Minibinder substitutions against a halobacterial output domain

The binder covers a stretch of strands and adjoining loops on a Halobacterial output domain-containing protein. This surface is rich in isoleucine, leucine and valine, with a few polar and acidic residues among them. The structures and binding effects described here are computed, and however reasonable they look, none has been measured.

Target sequence: MTLQEGQRVKLAADLRLTDPIEVSGAVIGILSLAADTAGTVEEVVEHVREDADVREYERLKSLLDSYGDGMPPESRRQLEEKVGALHPAWAAFQEQGPLVTVQVRFDNGLILSASPQDLYVSV

Starting binder, 66 residues: SKSRELLEELLKELEKNGIKVEIPKGEELPSDEAIREFVRFIFPNASPEEEERYFKAFKELIKEAQ

The predicted pose of the binder on its target:
């Protein structure tokens, strides 16, 4: 599910916002937002994901599909082995889906930019 | 009793805003200005009067954590 601009959301779990905050050289505290803190999605960004093994899988698979029938048997077998070795990485990448980050303006006035959409559920 | 009332007000406001704060033990006490900056960071929309109350409450909270 991809969140949309204007959508009402809430945090699915407590979210640590900071490492210990220092002001003028003194550590003051650590901030977290509580689960169920509500806000509104202001921005949705879908990122292009790249993976070297996935790219190589697609390249080799295309070669096999296009030219495999015309290859010497040993060459075809070696290509099939390489494609097979890369298939788990390709399959895992397909299951992850797109990387989506959002900017959420919480009702308390806090804005959290570039946060993974999985931090949120619909209200 | 007055300090406790201010602390209770701060804790209610933090809960209302969904903010949790953890105060590390054994640290040097922050300056008043550092505490005020922290309060302004947490409550950017607070009135000057609210900011002063939260500052006093936070100062007491930090002292108790020591």
């Amino acid at each position: 599910m991809t969140l949309q601009e204007g959508q009402r959301v809430k945090l699915a779990a407590d979210l640590r916002l900071t490492d210990p905050i220092e002001v003028s050289g003194a550590v003051i505290g650590i901030l977290s937002l509580a689960a169920d803190t509500a806000g509104t999605v202001e921005e949705v960004v879908e990122h292009v994901r790249e993976d070297a093994d996935v790219r190589e899988y697609e390249r080799l698979k295309s070669l096999l599909d296009s030219y495999g029938d015309g290859m010497p048997p040993e060459s075809r077998r070696q290509l099939e082995e390489k494609v097979g070795a890369l298939h788990p990485a390709w399959a895992a990448f397909q299951e992850q889906g797109p990387l989506v980050t959002v900017q959420v303006r919480f009702d308390n006035g806090l804005i959290l930019s570039a946060s993974p959409q999985d931090l949120y559920v619909s209200v | 009793s007055k300090s406790r009332e201010l602390l209770e007000e701060l804790l209610k406001e933090l809960e209302k805003n969904g903010i949790k704060v953890e105060i590390p033990k054994g640290e040097e006490l922050p300056s008043d200005e550092a505490i005020r900056e922290f309060v302004r960071f947490i409550f950017p929309n607070a009135s000057p009067e609210e900011e002063e109350r939260y500052f006093k409450a936070f100062k007491e909270l930090i002292k108790e954590a020591q």

Each mutant is made from the best design so far, called the baseline, and compared with it. All substitutions are in the binder.

The first mutant, P24->E/F41->I, changes a loop proline and a phenylalanine in helix 2. Neither has contacts to describe, because the starting design has no reliable placement on the target. The mutant scores far above the start and becomes the baseline. E24 lies against target P20, V27, I28 and I30 and forms a backbone hydrogen bond with I28, while I41 only grazes target I21, V23 and L31. Proline lacks an amide hydrogen, so replacing it may free the backbone to pair with the target strand, though the two substitutions cannot be credited separately.

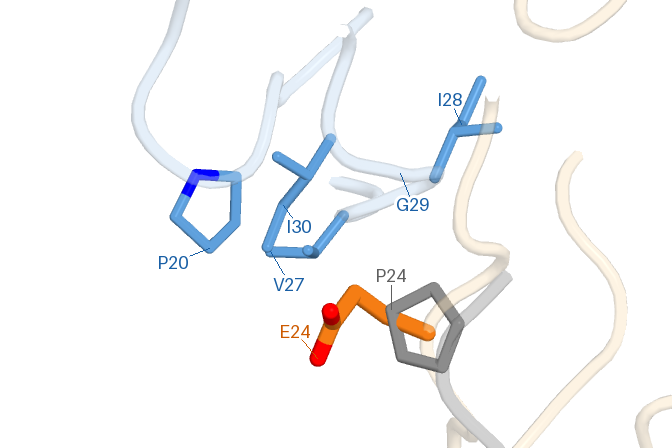
P24->E beside target P20 and V27 to I30, with the old side chain gray, the new one orange and target residues blue. Each close-up shows one of several predicted models, with close polar atoms joined by dashes; the discussion ignores those that don't recur across predictions.

E24->D shortens the loop side chain that rests on target P20, V27, I28 and I30. This is predicted to weaken binding greatly. D24 keeps the backbone bond to target I28 but packs only against V27. Since the charge is unchanged, glutamate's extra methylene probably matters for reaching across this nonpolar patch.

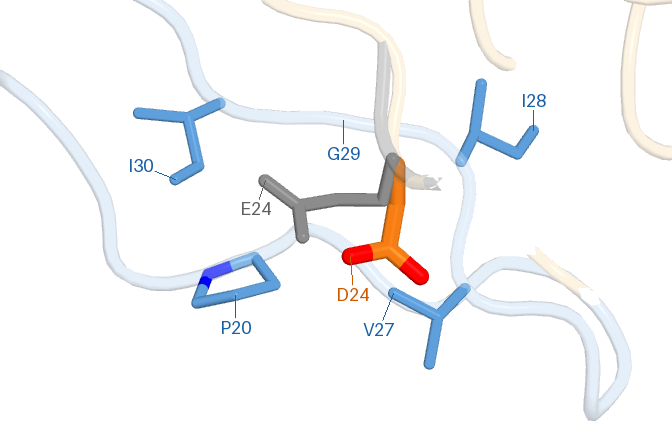
E24->D with target P20, V27, I28 and I30.

E24->R/F38->K reverses the charge at that same loop position and replaces a helix 2 ring that contacts target I21, I28 and G29. The mutant scores far below the baseline, and no dependable complex emerges. Lysine would bring a charge into a greasy site, and arginine may fit the loop's patch poorly, so either could be responsible.

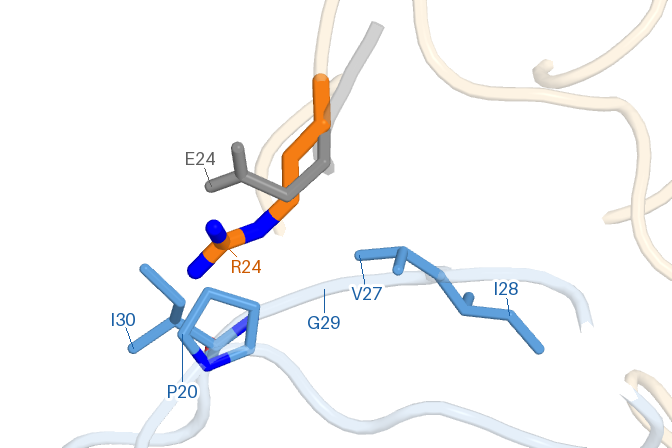
E24->R laid onto the baseline pose, near target P20, V27, I28 and I30.

In V21->K/A34->V, the strand valine being replaced touches target L31, and the helix 2 alanine touches target V23. Predicted binding falls sharply, and the binder's position becomes uncertain. A charged group beside leucine may be costly, as may a branched side chain where only a methyl sat.

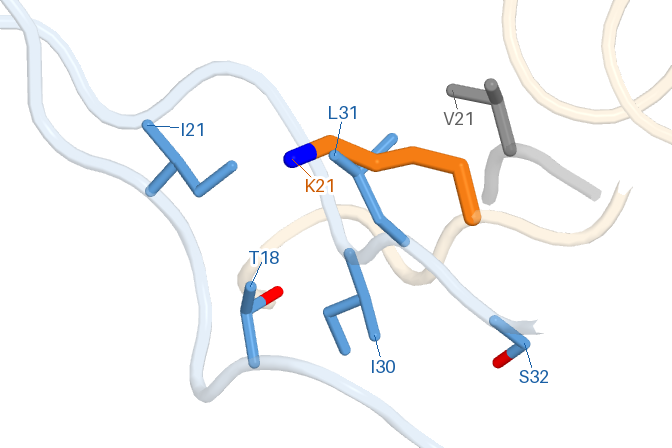
V21->K laid onto the baseline pose, near target I21, I30 and L31.

E22->H/E37->L removes two glutamates: E22 in the strand, whose backbone hydrogen-bonds to target I30, and E37 in helix 2, which leans on target V23. The pair scores well below the baseline and yields no trustworthy placement. The earlier contacts offer little explanation, since histidine can make the same backbone bond and leucine would seem to suit a valine neighbor.

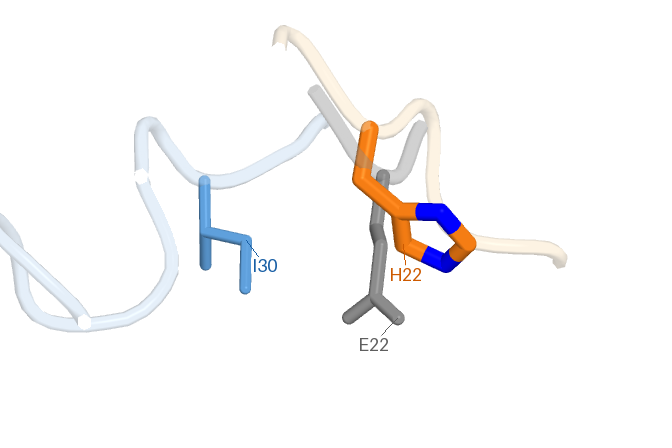
E22->H next to target I30.

K20->Y/E37->L combines the same helix substitution with one in the strand. K20 forms a salt bridge with target D14, pairs its backbone with target S32, and packs against target S32 and A34. A large loss of binding is predicted, with no settled binding mode. Tyrosine cannot replace the salt bridge, which is a plausible cause. However, E37->L is shared with the previous mutant and could account for both results.

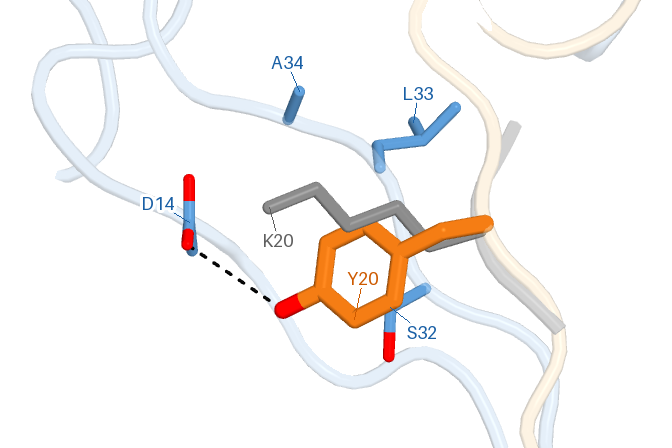
K20->Y with target D14, S32 and A34.

F38->M exchanges the ring lying on target I21, I28 and G29 for a flexible nonpolar chain. On its own, this drops the design far below the baseline and leaves its docking unresolved. Hydrophobicity alone is apparently insufficient. A flat, rigid ring probably suits the surface over the glycine, where no side chain stands in its way.

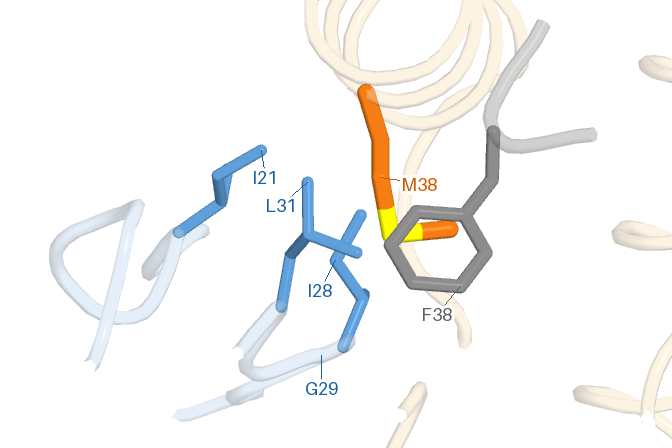
F38->M among target I21, I28, G29 and L31.

A34->L enlarges the small helix 2 residue facing target V23. The substitution is predicted to weaken binding severely, and the model finds no convincing arrangement of the two chains. The helix likely approaches too closely here to admit leucine, which also fits the earlier result with valine.

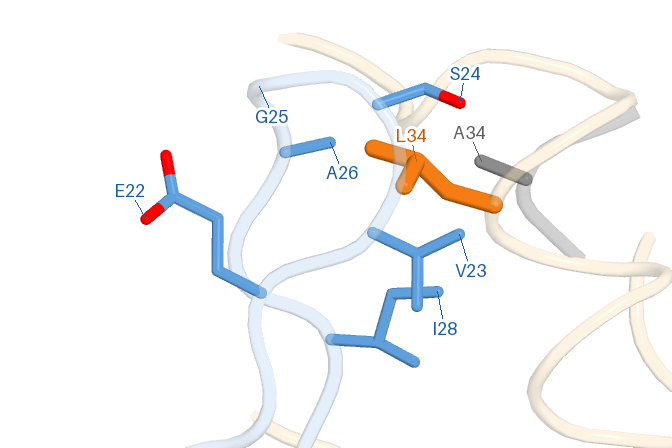
A34->L laid onto the baseline pose, near target V23, A26 and I28.

P30->G removes a loop proline that nestles against target A26 and I28. The mutant scores far lower, with no reliable fit to the target. Glycine gives up both the ring's nonpolar surface and its restraint on the backbone, and either loss could unsettle the loop leading into helix 2.

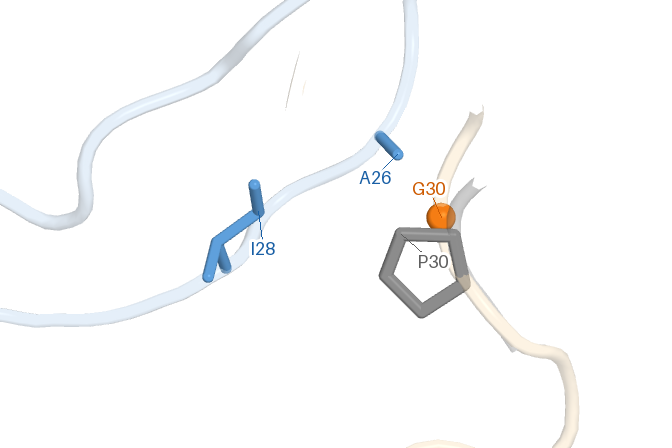
P30->G laid onto the baseline pose, beside target A26 and I28.

E28->K/F58->M alters a loop residue and a helix 3 residue, neither in sustained contact with the target. It scores above the baseline and takes its place, so both substitutions are carried forward. The new side chains also stay off the target, but binder F38 now reaches target L31. A shift in the binder's internal packing, or a charge better suited to an acidic target, might contribute. The contacts do not show which substitution helps.

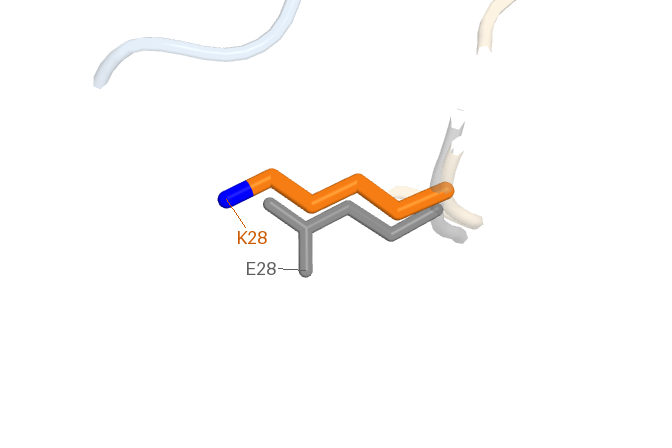
E28->K, with no target residue close enough to be drawn.

L6->A trims a helix 1 leucine that has no lasting target contact. The mutant scores about level with the baseline, which is kept. A6 likewise stays clear of the target, and the larger side chain seems dispensable for the modelled interface.

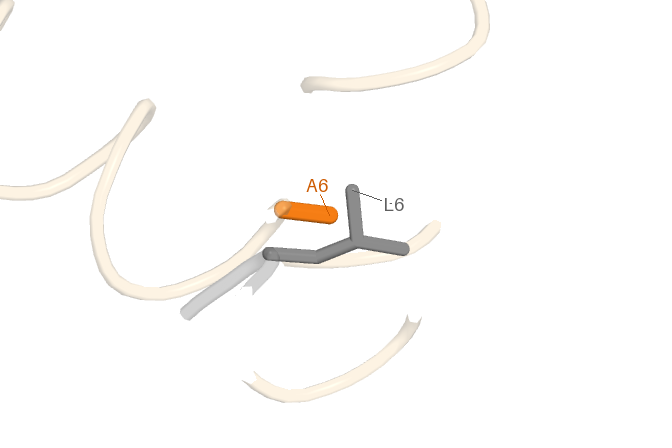
L6->A, with no target residue within drawing range.

A34->W/F38->W puts tryptophan at two helix 2 positions. A34 touches target V23, and F38 now covers target I21, I28, G29 and L31. Binding is predicted to weaken greatly, and a well-defined complex is lost. Crowding at position 34 would agree with the leucine result, so this mutant cannot tell whether position 38 alone accepts a larger ring.

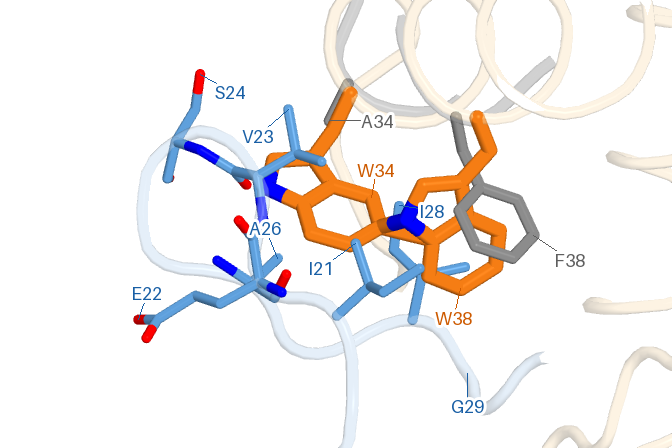
A34->W/F38->W laid onto the baseline pose, near target I21, V23, I28 and G29.

E22->Q/P30->R changes the strand residue paired with target I30 and the proline resting on target A26 and I28. The result lands far below the baseline. Q22 preserves the backbone bond. R30 still packs against target I28 and adds a hydrogen bond to the backbone of target V27, but it loses A26. The new bond probably does not make up for proline's shape and stiffness, although the lost charge at position 22 may also count.

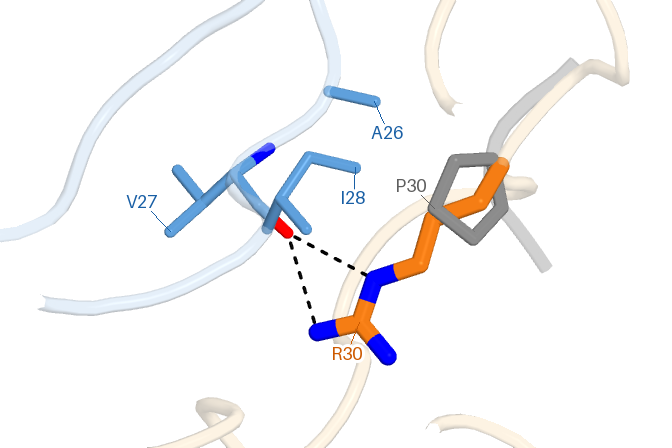
P30->R with target A26, V27 and I28.

P30->E places an acid at that proline's site against target A26 and I28. It too scores far below the baseline, and its position on the target cannot be pinned down. With glycine, arginine and glutamate all appearing in much poorer designs, the likeliest common factor is the missing proline ring.

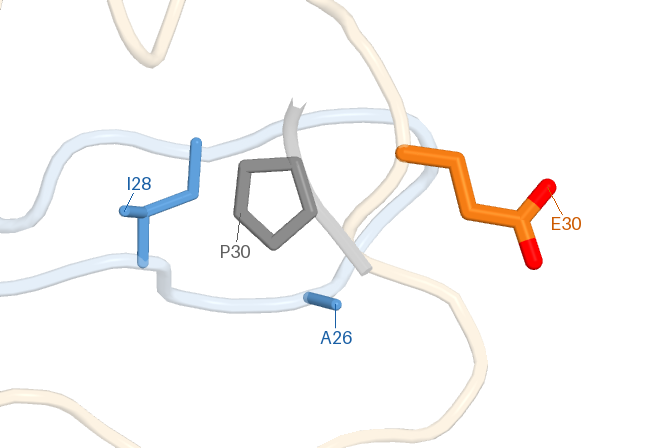
P30->E beside target A26 and I28.

L14->M changes a helix 1 leucine that makes no persistent contact with the target. This is predicted to strengthen binding, and the mutant becomes the baseline. M14 stays off the target too, but contacts shift elsewhere. Binder P44 gains packing on target L110, and binder N45 hydrogen-bonds to the backbone of target D107, while binder V21 and F38 lose touch with target L31. The effect is presumably indirect, perhaps a repacking of the binder that brings the loop after helix 2 closer.

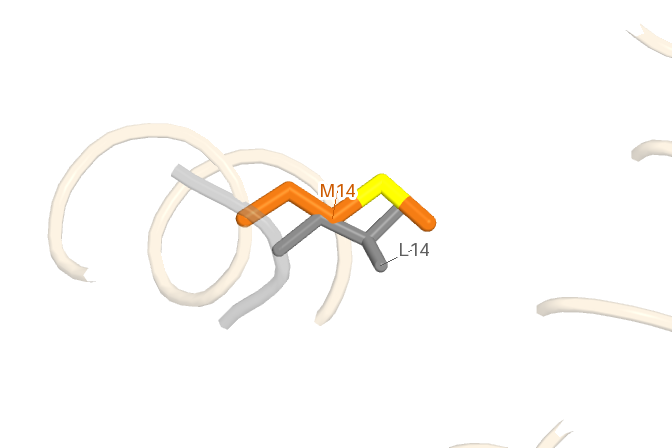
L14->M, with no target residue near enough to show.

I41->G/I42->K replaces neighboring helix 2 isoleucines, which contact target I21 and L31 respectively. The mutant scores much lower than the baseline and has no credible docked position. Glycine removes packing and tends to destabilize helices, while lysine brings charge to a nonpolar contact. Both are plausible causes, and their shares are unknown.

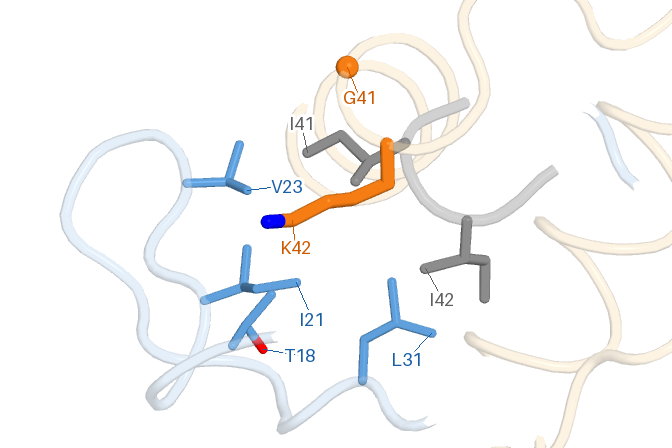
I41->G/I42->K laid onto the baseline pose, near target I21, V23 and L31.

I19->M swaps the branched strand residue that touches target N108 for an unbranched one. The prediction is for much weaker binding. M19 packs against target L17 and L31 instead. Binder K20, V21 and I62 gain packing on target D14, L31 and I28 respectively, while binder N17, K20 and P44 lose packing on target N108, S32 and G109. Isoleucine favors strand geometry and may hold this end of the interface in place, a role the new contacts apparently cannot fill.

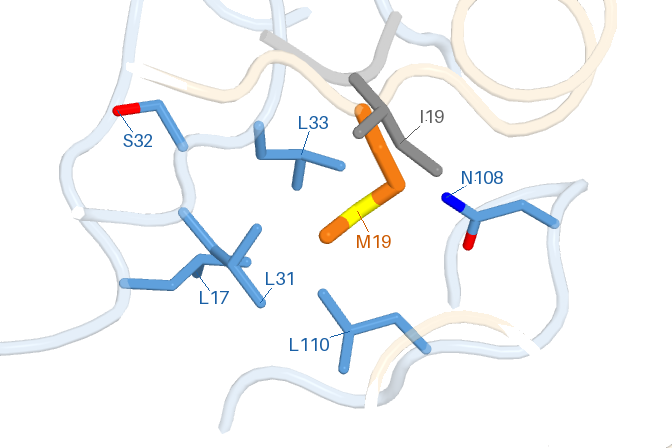
I19->M among target L17, L31, N108 and L110.

The best design overall carries L14->M/P24->E/E28->K/F41->I/F58->M. It scores far above the start, and its interface is predicted with confidence.

Final binder: SKSRELLEELLKEMEKNGIKVEIEKGEKLPSDEAIREFVRIIFPNASPEEEERYFKAMKELIKEAQ

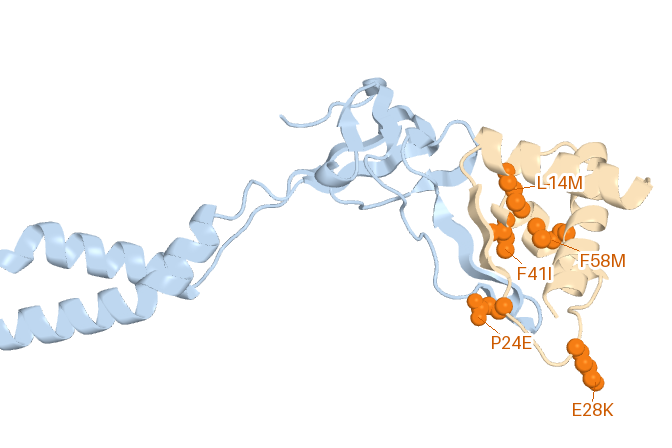
The whole final complex, with the target pale blue, the binder pale orange and side chains that differ from the start as orange spheres.

The predictions favor a binder that runs a strand along this target, with backbone bonds from binder G18, K20, E22 and E24 to target A34, S32, I30 and I28. Along that stretch they favor a branched isoleucine at position 19 and glutamate's reach at 24. Lysine at 20 supplies a salt bridge to target D14, though its value is not tested alone. Binder N17, P44 and N45 add contacts with target D107 to L110.

Over the nonpolar patch, the preferred residues are proline at binder position 30 against target A26 and I28, a small alanine at 34 against target V23, and phenylalanine at 38 across target I21, I28 and G29. Isoleucines at 41 and 42 complete the cover of target I21 and L31. The predictions argue against bulk at 34, a shorter acid at 24, methionine at 19 or 38, and replacing P30. Lysine at 21, 38 or 42 and leucine at 37 also look unfavorable, but only on evidence from paired substitutions. Positions away from the interface, such as 14, are worth varying, because they can improve predicted binding without touching the target.